# Designing a minibinder against a Eutetramitia cytochrome b5 heme-binding domain

The target was a cytochrome b5 heme-binding domain-containing protein from Eutetramitia.

Target sequence: MEQQQATDLSNQPIPDVYFTMEDLAQHKGENDLPIWIGCNGLIFQVSEEKREMYAPGAGYSVFAGTDATRALAKSSLNAEDLQPYGSLEGLTEKELKTLKQWEDFYKKRYVIVGKIKL

Starting binder: EEEEEEEEEEFIEELEEEIDELKEEVEDDDEDEFYDLQFAKFALNAMKKSKNALKYAKLIKEQVEKFKNGEMSVKEFIKFVNKFQKMEEEEEQ

Backbone model:
Amino acid sequence: MEQQQATDLSNQPIPDVYFTMEDLAQHKGENDLPIWIGCNGLIFQVSEEKREMYAPGAGYSVFAGTDATRALAKSSLNAEDLQPYGSLEGLTEKELKTLKQWEDFYKKRYVIVGKIKL
Amino acid sequence: EEEEEEEEEEFIEELEEEIDELKEEVEDDDEDEFYDLQFAKFALNAMKKSKNALKYAKLIKEQVEKFKNGEMSVKEFIKFVNKFQKMEEEEEQ
Repeated sequence: MEQQQATDLSNQPIPDVYFTMEDLAQHKGENDLPIWIGCNGLIFQVSEEKREMYAPGAGYSVFAGTDATRALAKSSLNAEDLQPYGSLEGLTEKELKTLKQWEDFYKKRYVIVGKIKL
Repeated sequence: EEEEEEEEEEFIEELEEEIDELKEEVEDDDEDEFYDLQFAKFALNAMKKSKNALKYAKLIKEQVEKFKNGEMSVKEFIKFVNKFQKMEEEEEQ
């Protein structure tokens, strides 16, 4: 009983559904709505257990309801580093590795709700 | 004296690498540890341009050492890092 987790989502299907940035913006966690995070082209729904880390005023709230790809790669909580949305341009190999770590972390733990439409 | 500023930059870079190495060692069941180490990286990156950068880096280093030794809970580590980010934002206003 070592490697198998009850909630390991790594093999989850990736829905063939696209959402716009405007759609993501509806999912910042207001009114008990789900919190969505965009990362490397995919959209993840934050688990109920970790929701409060991304809620308004929380440390990770800058990533809620948006494409967080660049800011995650750059290890930045500065909202200006979210742009240009979805772009990997200018990221170093170290930053791309960091982005991959986030993507793998999310794929394992959070439901994928769809893909980001650029 | 300018040599001291170069030593400050090197200290911060070495701490960043130490955090990255710890992140590579985090296992599947340690979701909170991953968040903590990443948050420390966020805080360190935010403080690089602060006039107090070395001060914050030394405090983060102390917390990383406590974290490695099991002397500090995940919740306490996050609270510590948040406190210093908030103080830095207030001073910039």

All structures and binding changes described here are computational predictions, not experimental observations.

## The start of helix 2 and the adjoining loop

Y35->D, in binder helix 2, was predicted to reduce affinity sharply against the reference (the best design so far, initially the starting binder). The tyrosine had nestled among target K50, M53, Y54, Y60, W102 and F105, hydrogen bonding to Y54, Y110 and, through backbone, Y60. The variant could not be placed reliably, probably because a short, charged aspartate suits this aromatic pocket poorly.

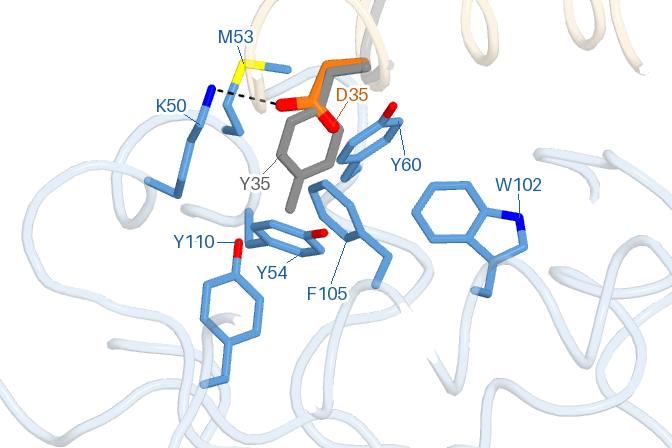
Y35->D amid target Y54, Y60, W102 and F105, with the old side chain gray, the new one orange and target residues blue. Only one of the repeated predictions is pictured each time, with dashes for its possible hydrogen bonds; the description keeps to bonds found in a majority of the models.

Benchmarked against the reference, D28->E with E31->F and F39->I ranked far lower for predicted binding. Binder loop residue D28 had formed a salt bridge with target K108, E31 had hydrogen bonded to Y110, and F39 had rested against G59 and Y60. With no dependable model of the complex, the cause could not be traced to one replacement.

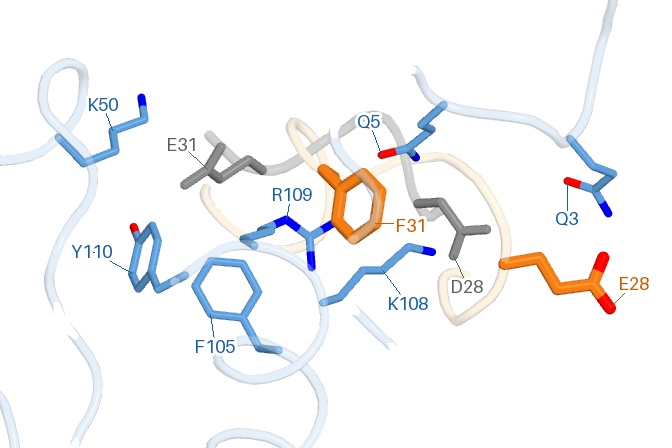
E31->F and D28->E, laid onto the earlier pose, near target K50, K108 and R109.

The E31->Y, F34->L and Q38->I variant showed greatly reduced binding in the model. Along helix 2, E31 had lain against target K50, F105 and R109, F34 against Q101, W102 and F105, and Q38 against W102. The new arrangement was uncertain, but losing both an acid between basic residues and a ring beside aromatics could have been costly.

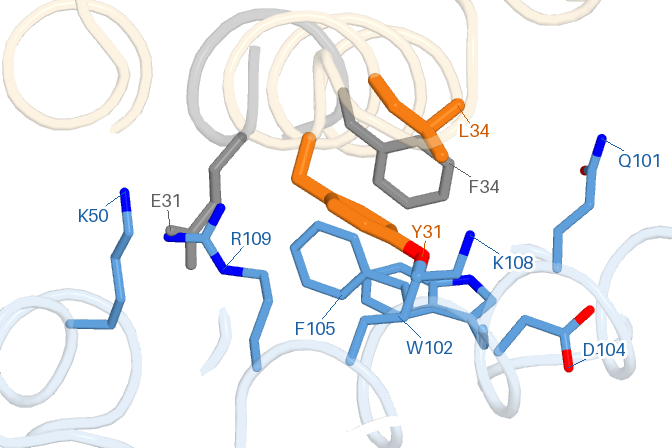
E31->Y and F34->L near target K50, W102, F105 and R109.

In silico, affinity with E17->N, F34->G and Y35->I declined steeply relative to the reference, with no clear binding mode. Binder E17, in helix 1, had only grazed target K94. The likelier problem was removing two rings from the W102/F105 surface, and glycine may also have weakened the helix.

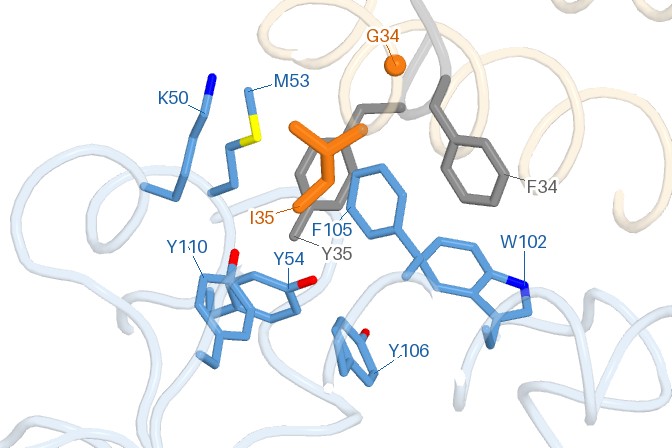
Y35->I and F34->G beside target Y54, W102 and F105.

Together, E31->D, F34->Y and Y35->F made a predicted affinity-reducing change. Binder D31 formed a salt bridge with target R109 but lost the Y110 hydrogen bond, and Y34 kept only F105. Lacking a hydroxyl, F35 stayed in the pocket without bonding to Y54 or Y110. A new hydrogen bond from binder K23 to target Q101 apparently did not compensate.

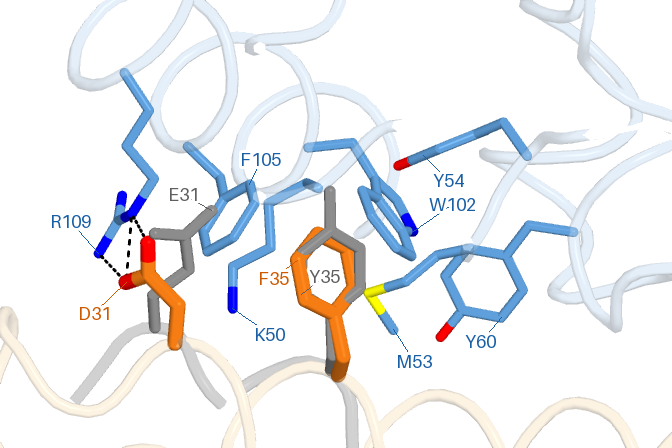
Y35->F and E31->D near target K50, Y54, F105 and R109.

Set against the reference, K23->R with E31->L and F34->W ranked far lower in computed binding and gave no trustworthy geometry. Binder K23, in helix 1, had only brushed target T98 and Q101. Leucine could not supply E31's hydrogen bond, and tryptophan may have crowded F34's site, though neither was isolated.

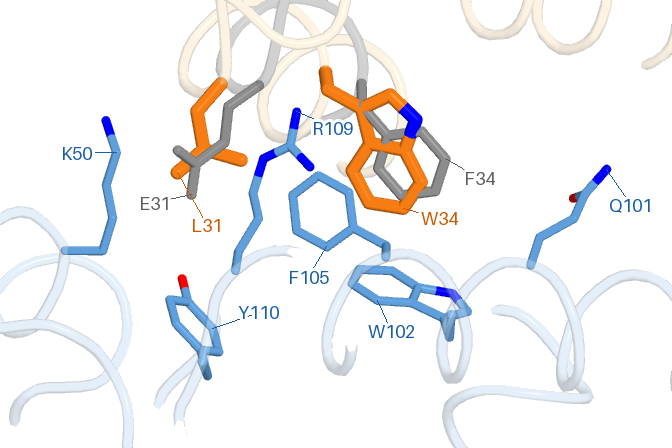
E31->L and F34->W near target Q101, W102, F105 and Y110.

The E31->Y, F34->M and Q85->M variant showed much weaker predicted binding. Binder Q85, in helix 4, had made only glancing contact with target L77. The complex was unresolved, so blaming the lost acid at 31 and ring at 34 remained an inference.

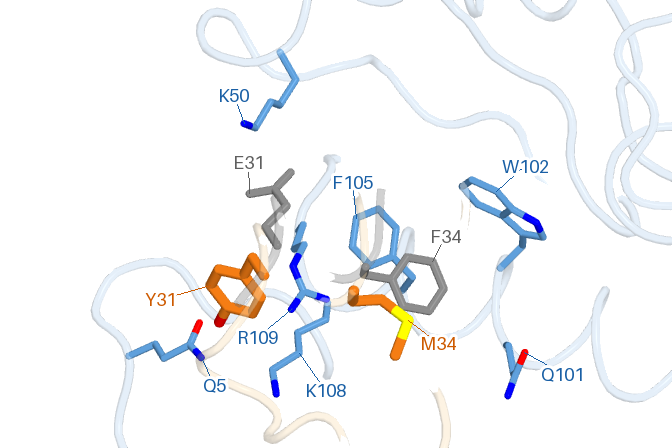
E31->Y and F34->M, laid onto the earlier pose, near target K50, W102 and F105.

With D36->A, modelled affinity was about on par with the reference, which stayed in place. Neither side chain at this helix 2 position steadily contacted the target. Small gains elsewhere (binder K23 with target Q101, F39 with M53, K41 with S75) brought no evident benefit.

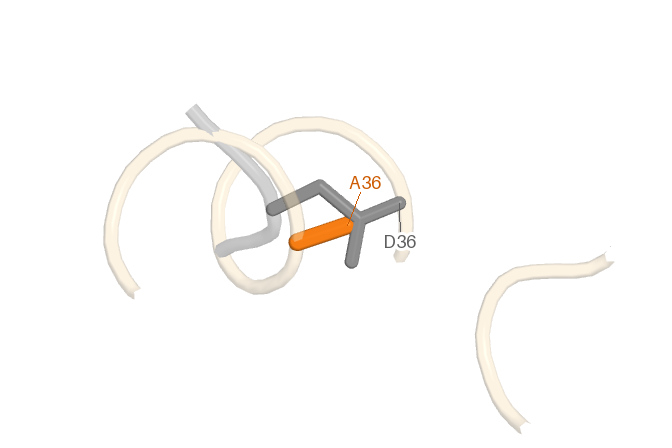
D36->A, with no target residue close enough to be drawn.

E31->D alone was predicted to be affinity-reducing. The shorter acid gained a salt bridge to target R109 but lost K50 and the Y110 hydrogen bond, while binder K23 and K41 again picked up Q101 and S75. Since the charge was unchanged, glutamate's reach seemed to matter.

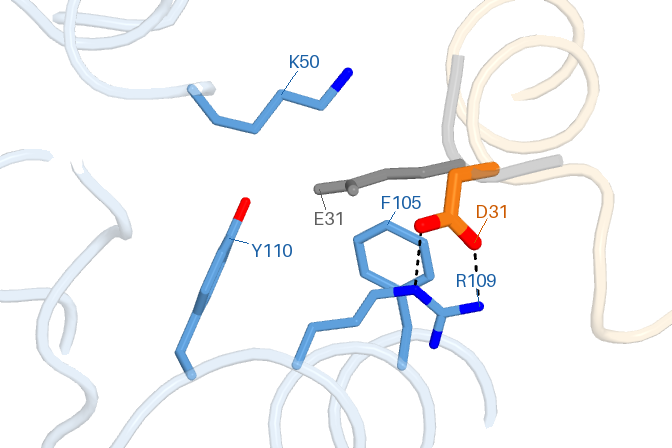
E31->D among target K50, F105, R109 and Y110.

## Along helix 2 and its flanks

Compared with the reference, D28->N with Q38->L and K41->L ranked far lower for predicted binding. Asparagine removed the charge that paired with target K108, while the leucines replaced polar helix 2 residues lying against W102 and just within reach of S75. No reliable placement emerged to separate these effects.

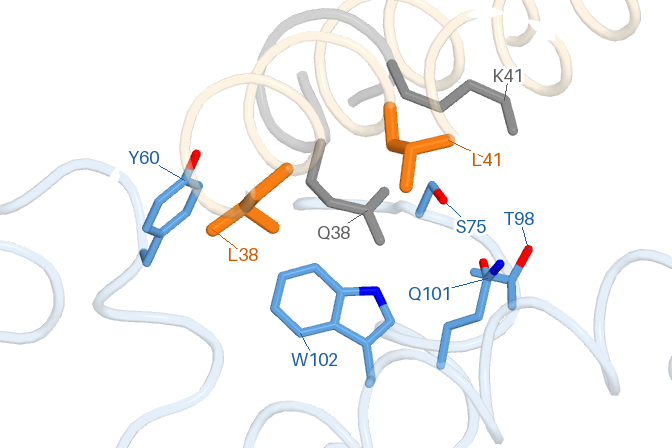
Q38->L and K41->L near target S75, Q101 and W102.

The E31->I, Y35->F and N45->K variant showed heavily reduced computed binding, and its position was uncertain. All three original side chains had made hydrogen bonds, including binder N45, farther along helix 2, to the backbone of target S75. Disturbing them together plausibly loosened both ends of the contact.

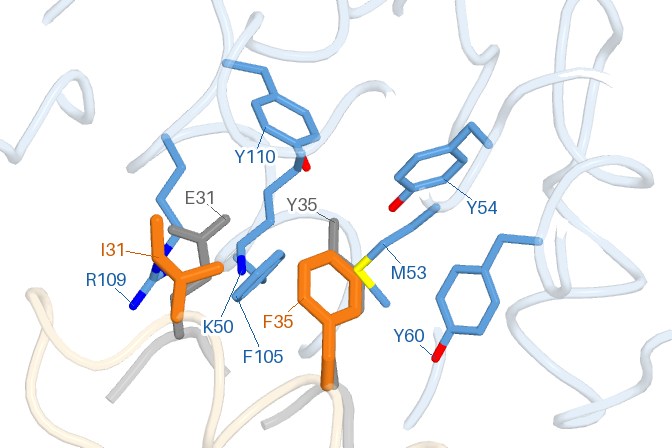
Y35->F and E31->I near target Y54, Y60, R109 and Y110.

In silico, the Y35->V variant's affinity fell far below the reference, with no credible docked structure. Valine is hydrophobic, but too short to fill the pocket or reach target Y54 and Y110. Taken with the aspartate result, this suggested that the site needed tyrosine's bulk and perhaps its hydroxyl.

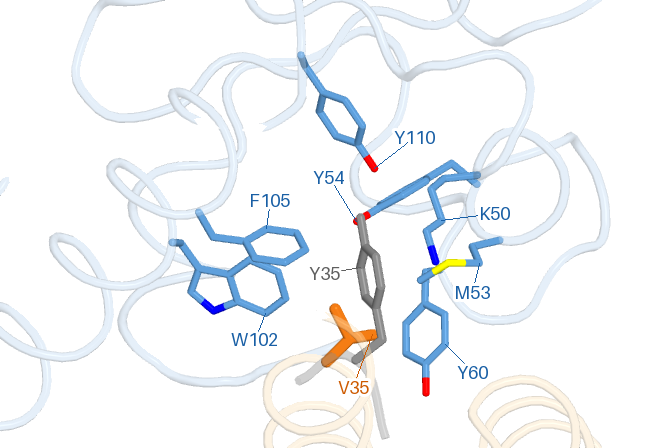
Y35->V beside target M53, Y54, Y60 and W102.

E24->V, F34->L and F42->Y together were predicted to reduce affinity greatly. Binder E24, in helix 1, had formed a salt bridge with target K97, while F42, in helix 2, had sat among Y60, F63, S75, S76, L77 and W102. The pose was unreliable, leaving the lost charge, the lost ring at 34 and a hydroxyl in a largely greasy pocket all possible causes.

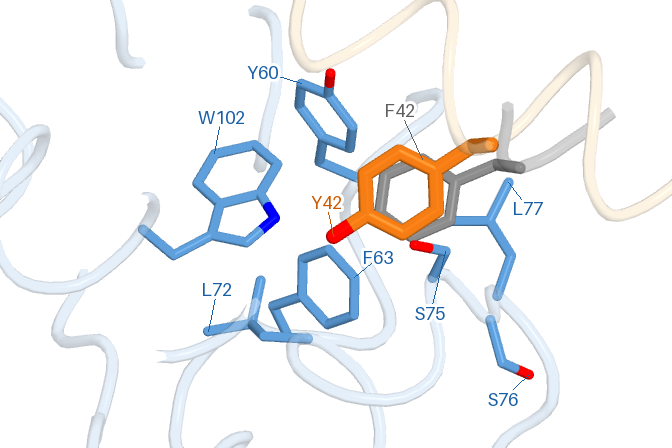
F42->Y beside target Y60, F63, L77 and W102.

Benchmarked against the reference, D29->E ranked about equally for predicted binding and was not kept. This loop position went from no steady contact to skimming target R109, while binder Y35 lost its backbone hydrogen bond to Y60. The extra length seemed to offer little.

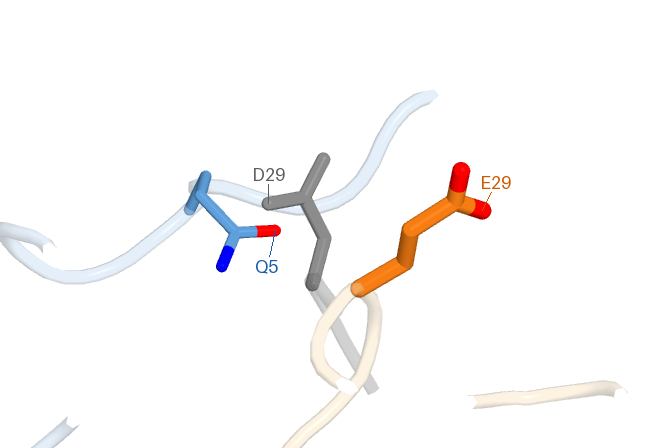
D29->E with target Q5.

## Around target Y60, S75 and Q101

The E24->D, D36->A and F39->Y variant showed greatly improved predicted binding and became the reference. Binder D24 kept the target K97 salt bridge and added a hydrogen bond to Q101. Y39 retained G59 and Y60, reached L77, and gained a hydrogen bond to G59's backbone and a backbone hydrogen bond with Y60. Binder I78, in helix 4, also met Y60, while F42 lost S76.

A36 still made no steady contact and had been neutral alone. The benefit therefore probably came from D24, Y39 or both, with polar groups finding partners while the existing contacts held.

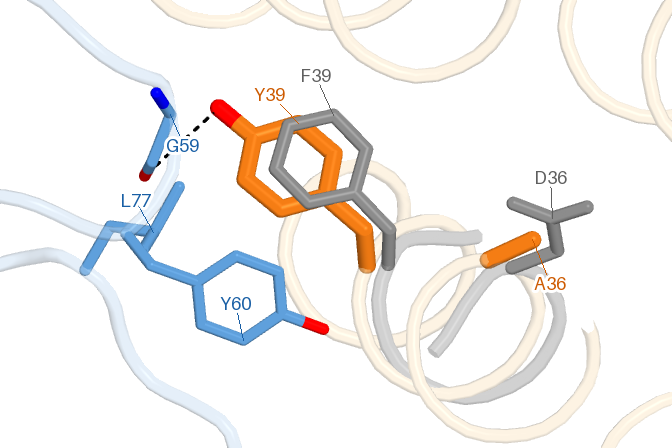
F39->Y and D36->A, with target G59, Y60 and L77.

With K41->Y, computed affinity dropped far below the new reference. The tyrosine removed a like-charge pairing with target K94, hydrogen bonded to it instead and leaned on S75, and several neighbors gained contacts. However, helix 4 lost both the salt bridge from binder K75 to target E52 and I78's contact with Y60. The ring may have shifted the binder, though the contacts did not fully explain so large a drop.

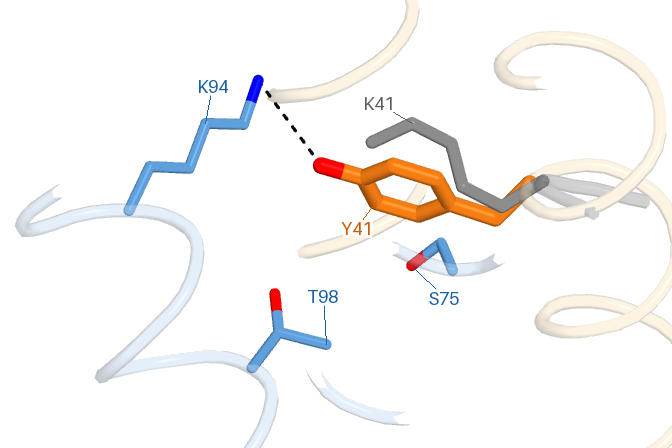
K41->Y near target S75, K94 and T98.

F42->M was a predicted affinity-enhancing change and became the reference. Methionine touched the same target residues as phenylalanine: Y60, F63, S75, L77 and W102. Binder Q38 gained a hydrogen bond to Q101, while Y39 lost its bond to G59. The contacts gave no clear reason, but a flexible hydrophobic chain may have fitted better than a rigid ring.

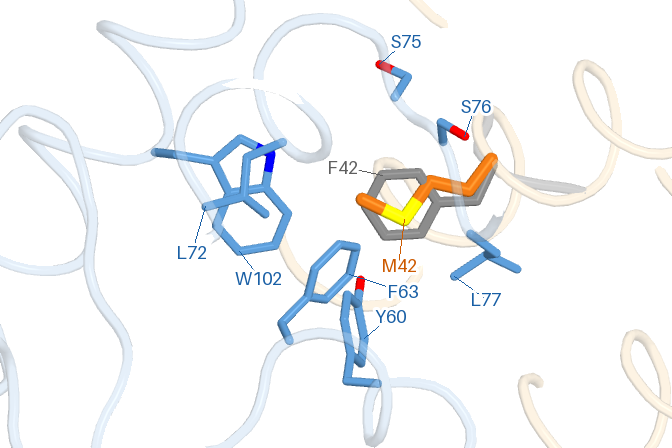
F42->M among target Y60, F63, L77 and W102.

## The edges of the interface

Against this reference, K23->I ranked about equally in modelled binding and was not carried forward. The helix 1 lysine had lightly touched target S75, T98 and Q101, and isoleucine just reached Q101. Binder K41 gained contacts with S75 and T98 as Q38 lost its Q101 hydrogen bond, consistent with minor trade-offs at the rim.

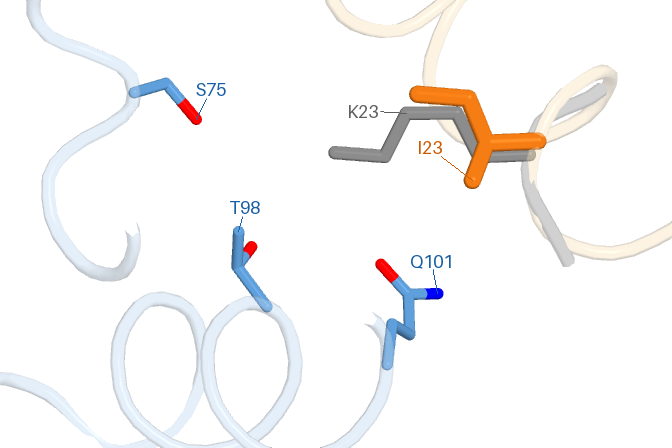
K23->I near target S75, T98 and Q101.

The E31->P, F67->L and E90->K variant showed reduced predicted binding. Binder P31 still lay against target K50, F105 and R109 but lacked the charge and the Y110 hydrogen bond, a plausible cause. Positions 67 (helix 3) and 90 (helix 4) had no steady target contacts before or after, although effects on the fold could not be excluded.

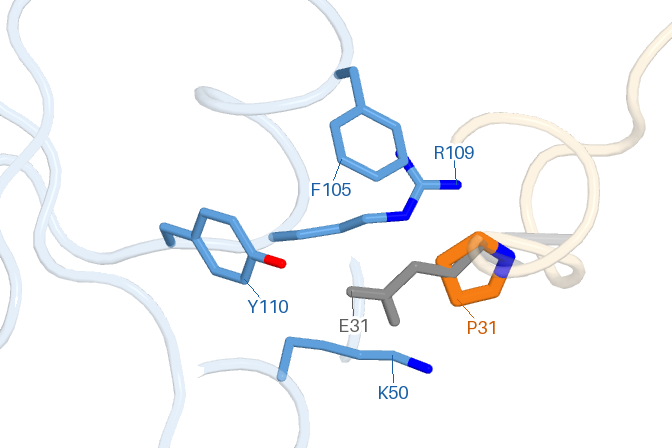
E31->P among target K50, F105, R109 and Y110.

## The interface as a whole

The best design carried E24->D, D36->A, F39->Y and F42->M. Its predicted binding was far better than the start's, with a confidently modelled interface.

Final binder: EEEEEEEEEEFIEELEEEIDELKDEVEDDDEDEFYALQYAKMALNAMKKSKNALKYAKLIKEQVEKFKNGEMSVKEFIKFVNKFQKMEEEEEQ

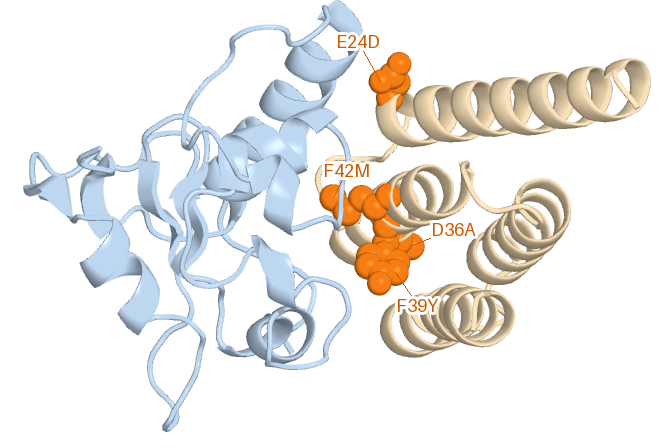
The final complex, with the target pale blue, the binder pale orange and side chains that differ from the start as orange spheres.

The predictions favored a helix 2 that covered the target's aromatic surface: binder Y35 filling its pocket and bonding to Y54 and Y110, F34 against W102 and F105, and flexible, hydrophobic M42 near F63 and L77. Y39 beside Y60 and D24 beside K97 and Q101 were favored as part of one combined change.

Around that core, the preferred design used polar Q38 and N45 for hydrogen bonds, a full-length glutamate at 31 to reach target Y110, and acids at 20, 28 and 32 to meet K94, K108 and K50. Binder K75 and I78 added support from helix 4.

The predictions argued against small side chains at 35, a shorter acid at 31 and tyrosine at 41. Every variant that replaced F34 also fared worse, though always alongside other replacements. The single replacements tried at 23, 29 and 36 made little predicted difference.